# Tuning a nanobody against a MafI family immunity protein

The target is a MafI family immunity protein from Streptomyces erythrochromogenes, or possibly one domain of it. Its site spans helices and loops, mixing acidic side chains with nonpolar ones and histidines.

Target sequence: MTVDRETLQAGWNQTRGHLEAARNHLAGLPHVDLSATLEFLEYNELELAFDCLAELGGDLDLPLGFWEHLDRAAREMRLYSDALHKPHLTAADLCRRHIAAASEQE

Starting nanobody, 117 residues: QVQLVESGGGLVQAGGSLRLSCAASGITFSKAKMAWYRQDPGKQRALVARISLLGRTTYDDSVKGRFTISRDNAKNTVHLQMNSLKPEDTAVYYCNAYDGRYREEYWGQGTQVTVSS

Numbering runs sequentially along each chain, with no antibody scheme. All structures and outcomes come from computer prediction, and none is confirmed by experiment. Each candidate carries one binder mutation and is compared with the working design, the best so far.

## Candidate 1: S52T

Problem: What is the predicted binding outcome of S52T in CDR2?

Solution: A reduction, so serine stays. Threonine keeps serine's hydrogen bond to target E55 and also presses against that residue, while binder E105 gains a salt bridge to target K86. Despite these gains, the extra methyl group may crowd a tight spot.

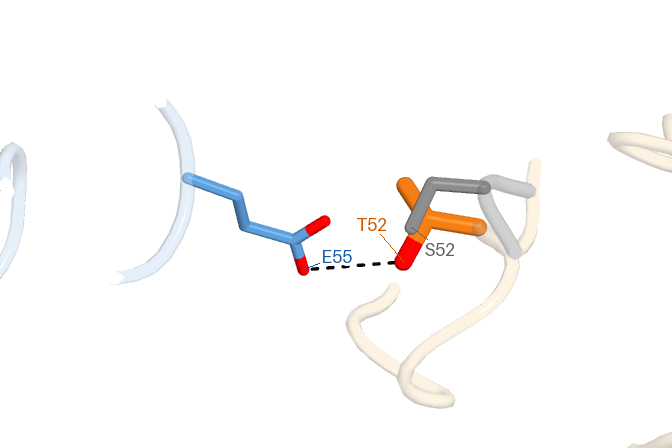
S52T beside target E55, with the old side chain gray, the new one orange and target residues blue. Dashes in these pictures mark polar contacts in a single prediction; the text follows the consensus of the predictions, so the two can differ.

## Candidate 2: R103H

Problem: In your opinion, does R103H in CDR3 push predicted affinity up or down?

Solution: Far down, and it is dropped. Arginine forms a salt bridge with target E47 and a hydrogen bond to the backbone of target M77. The variant has no reliable pose, probably because histidine, short and mostly neutral, cannot replace those links.

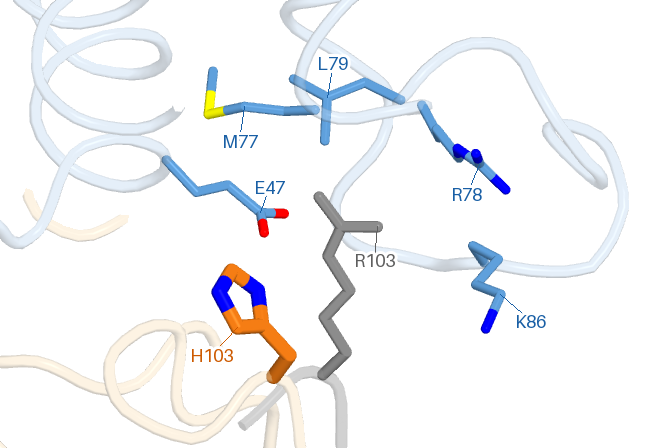
R103H with target E47, M77 and R78.

## Candidate 3: K31R

Problem: Is the CDR1 variant K31R predicted to bind more strongly or weakly than the working design?

Solution: About on par, so lysine stays. Both side chains lie against target F40, E45 and L48 and pair with E45's charge. Arginine adds a salt bridge to target E39, but neither this nor new contacts elsewhere bring a clear benefit.

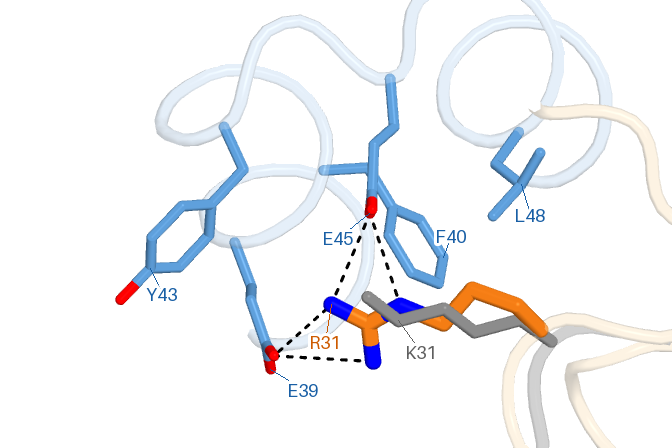
K31R with target E39, F40, E45 and L48.

## Candidate 4: K31F

Problem: Is the modelled effect of K31F on affinity positive, negative or null?

Solution: Negative, and it is set aside. Phenylalanine still rests on target F40 and L48 but loses E45, salt bridge included. Since arginine is tolerated, this position seems to need a positive tip as well as a nonpolar stalk.

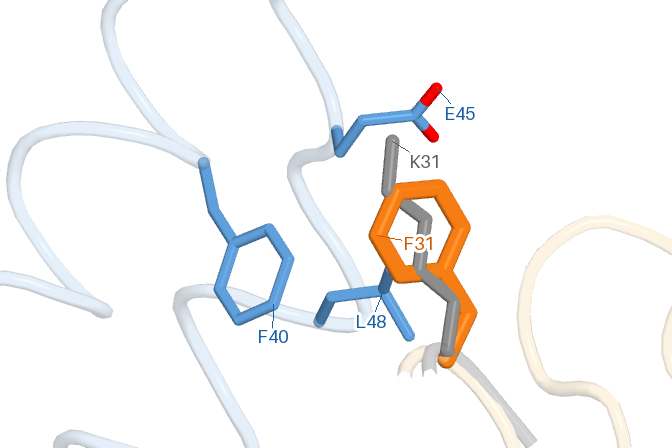
K31F with target F40, E45 and L48.

## Candidate 5: R50D

Problem: Would R50D in CDR2 tighten or loosen the predicted grip?

Solution: Tighten it, and R50D joins the working design. Arginine lies against target H88 and T90, hydrogen bonding to the latter, whereas aspartate only grazes H88. Binder K33 also loses its salt bridge to target D51. These losses do not explain the gain; perhaps arginine's bulk or charge is awkward here.

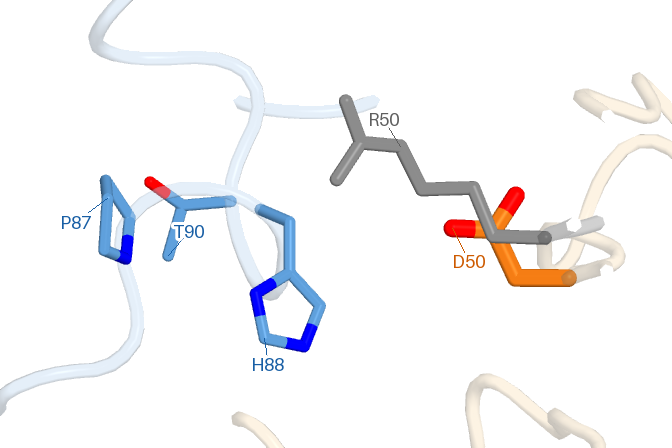
R50D with target P87, H88 and T90.

## Candidate 6: S52N

Problem: Is S52N predicted to help or hurt?

Solution: It hurts badly and is discarded. Serine hydrogen bonds to target E55, and asparagine could in principle do likewise, yet no dependable pose emerges. As with threonine, a larger side chain may not fit.

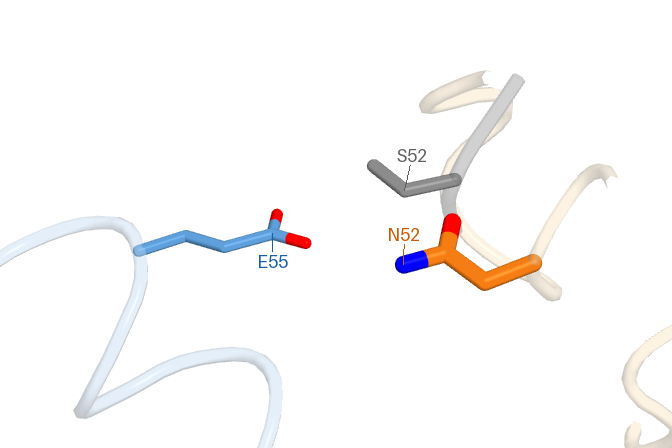
S52N beside target E55.

## Candidate 7: G100N

Problem: What binding outcome is expected from G100N in CDR3?

Solution: A large reduction, so glycine stays. Glycine only brushes target E47 and L48. Asparagine reaches target D51 and hydrogen bonds to it, but amid other shifts binder Y98 loses its hydrogen bond to target E47. Adding a side chain may disturb the loop's seating.

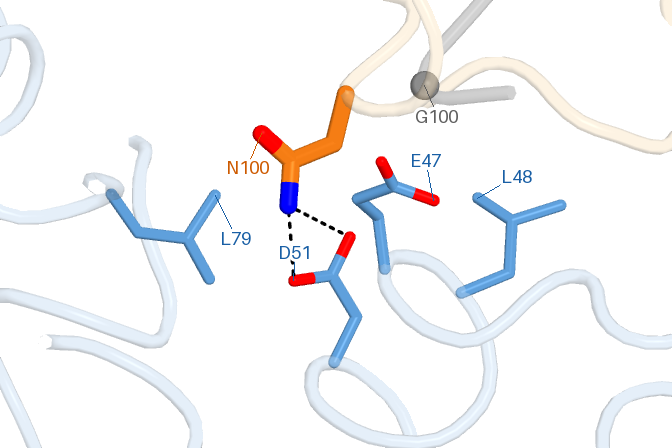
G100N with target E47, L48 and D51.

## Candidate 8: R103K

Problem: Would you say R103K moves computed affinity up or down?

Solution: Sharply down, so arginine stays. Besides its links to target E47 and M77, arginine now lies against target L8 and L84. Lysine preserves the charge but yields no trustworthy pose. Together with histidine, this suggests a need for arginine's reach and broad hydrogen-bonding tip.

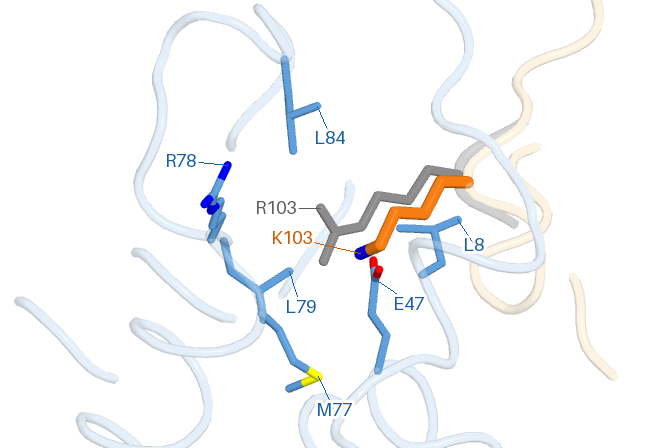
R103K laid onto the working design's pose, with target L8, E47, M77 and L84.

## Candidate 9: D50G

Problem: Is the D50G variant a stronger or weaker binder in the prediction?

Solution: Neither, and aspartate stays. Aspartate skims target H88, and glycine skims target L89. Binder K33 regains its salt bridge to target D51, while binder Y98 loses contact with L89. The earlier gain at this position therefore probably comes from removing arginine rather than adding an acid.

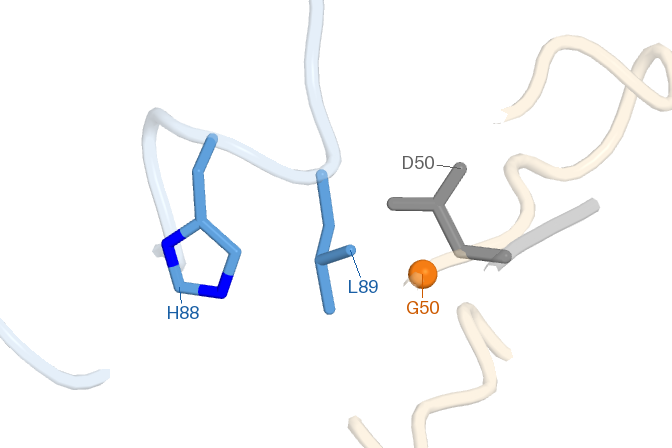
D50G with target H88 and L89.

## Candidate 10: R101T

Problem: Does R101T in CDR3 have a positive, negative or null effect on predicted affinity?

Solution: Negative, so it is not kept. Arginine stretches over target E45 and L48, with a salt bridge to E45. Threonine offers only a hydrogen bond to E45, and binder K31 and L53 lose some packing too. A short, neutral residue seems to cover this patch poorly.

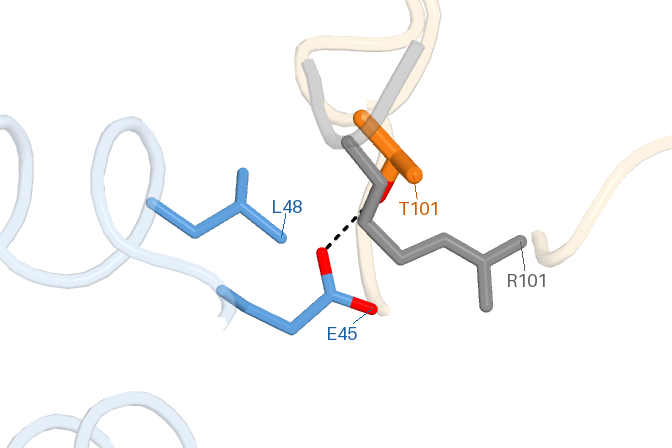
R101T with target E45 and L48.

## Candidate 11: K33T

Problem: Is K33T in CDR1 expected to tighten or loosen the hold on the target?

Solution: Loosen it greatly, so lysine stays. Lysine hydrogen bonds to the backbone of target H88 and rests against target L89. The threonine variant cannot be placed with confidence, plausibly because its side chain is too short to reach that loop.

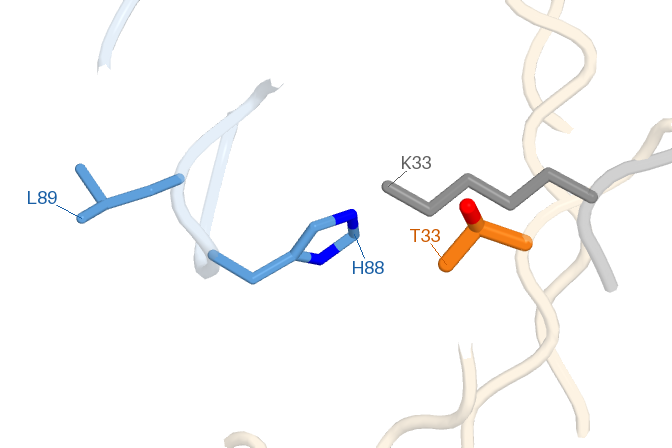
K33T with target H88 and L89.

## Candidate 12: L54N

Problem: Does L54N in CDR2 help or hurt modelled binding?

Solution: It hurts severely and is left out. Leucine nestles against target C52 and L56, a nonpolar helix surface. Asparagine is similar in size but polar, and the pose becomes uncertain. Its amide would probably give up water here without finding good partners.

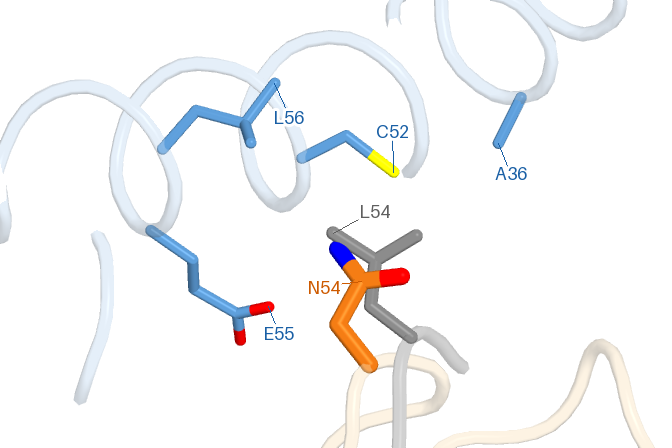
L54N with target A36, C52 and L56.

## Candidate 13: R101Y

Problem: What does the prediction give as the binding outcome of R101Y?

Solution: A steep reduction, so arginine stays. With tyrosine, no convincing pose replaces arginine's packing on target L48 and salt bridge to target E45. Both small and large neutral replacements fare worse, which points to a preference for a flexible, positive side chain.

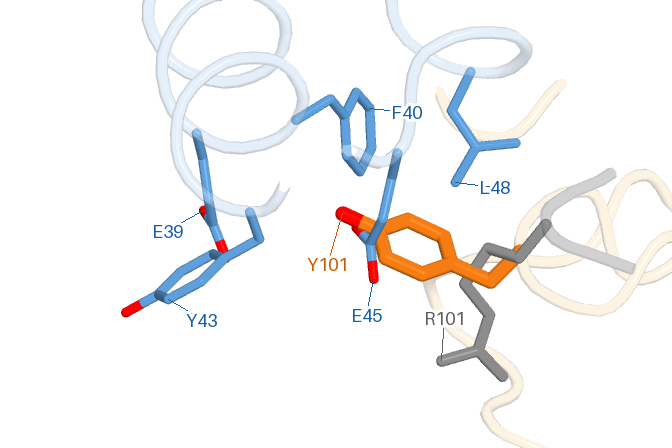
R101Y laid onto the working design's pose, with target F40, E45 and L48.

## Candidate 14: Y102L

Problem: What is your view: does Y102L in CDR3 send predicted affinity up or down?

Solution: Well down, and tyrosine is retained. Its ring lies against target R5, whereas leucine finds no lasting contact. Binder R103 gains a hydrogen bond to target R78's backbone, but binder Y98 loses its bond to target E47, and binder L53 and R101 lose packing. The ring may help position the whole loop.

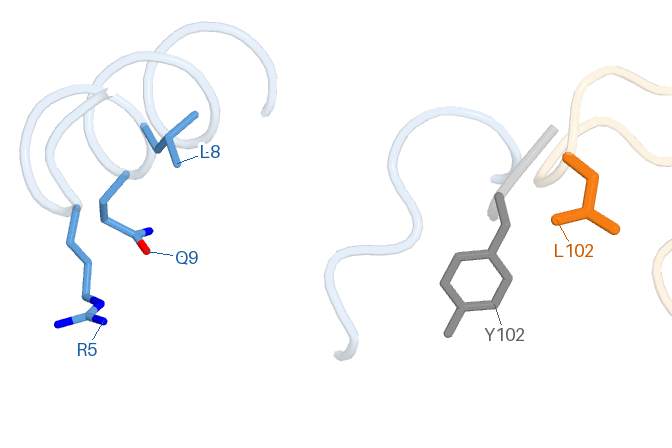
Y102L with target R5, L8 and Q9.

## Candidate 15: S52G

Problem: Is S52G modelled as a stronger or weaker binder than the working design?

Solution: Stronger, and it is carried forward. Serine's hydrogen bond to target E55 disappears, and glycine hardly meets that residue. Instead, the backbone of binder L53 and L54 hydrogen bonds to E55. Binder L53 trades target F40 for C52, and binder K31 loses packing on target E45. Removing the side chain apparently lets CDR2 settle against the helix, consistent with the threonine and asparagine results.

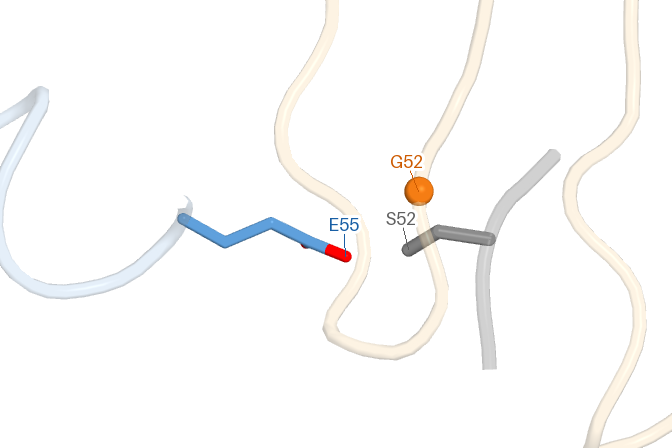
S52G beside target E55.

## Candidate 16: E105Q

Problem: Is the computed effect of E105Q in CDR3 on affinity positive, negative or null?

Solution: Positive, and it enters the working design. Glutamate's salt bridge to target K86 gives way to glutamine packing against target P87. Binder Y37 gains a hydrogen bond to P87's backbone, binder D50 gains one to target T90, and binder Y98 packs against target E47. The neutral amide may seat this edge better than an exposed charge pair does.

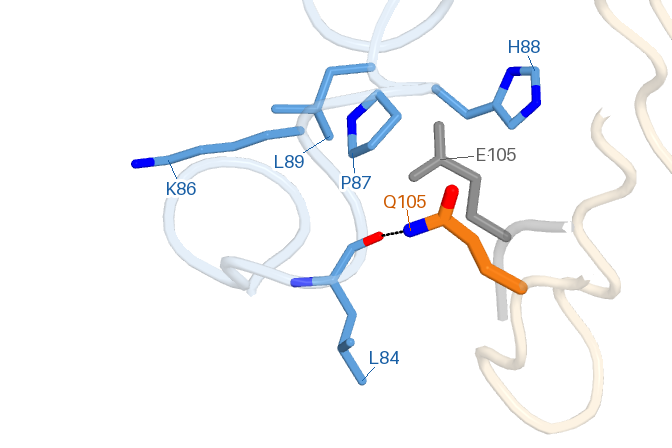
E105Q with target K86, P87 and H88.

## What the target wants

The best design combines R50D, S52G and E105Q. It has a confidently modelled interface and is predicted to bind far better than the start.

Final sequence: QVQLVESGGGLVQAGGSLRLSCAASGITFSKAKMAWYRQDPGKQRALVADIGLLGRTTYDDSVKGRFTISRDNAKNTVHLQMNSLKPEDTAVYYCNAYDGRYREQYWGQGTQVTVSS

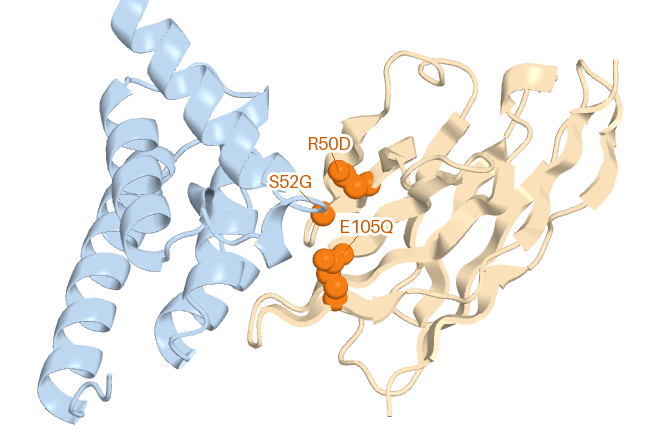
The final complex, with the target pale blue, the binder pale orange and side chains that differ from the start as orange spheres.

The predictions favor long, positive binder side chains facing the target's acids. Binder position 31 takes lysine or arginine for target E45, with binder R101 covering the same patch. Binder K33 links target D51 and the H88 backbone, and binder R103 links target E47 and the M77 backbone.

They also favor nonpolar and aromatic support: binder L53 and L54 on the helix around target C52, binder Y98 against target E47, H85 and H88, and tyrosine retained at binder position 102. Glycine suits binder positions 100 and 52, the latter apparently letting the CDR2 backbone bond to target E55. Near the target's H88 loop, aspartate or glycine suits binder position 50, and glutamine suits 105.

On the binder, the predictions argue against arginine at 50, added bulk at 52 or 100, a polar residue at 54, neutral replacements at 31, 33 or 101, and even lysine at 103.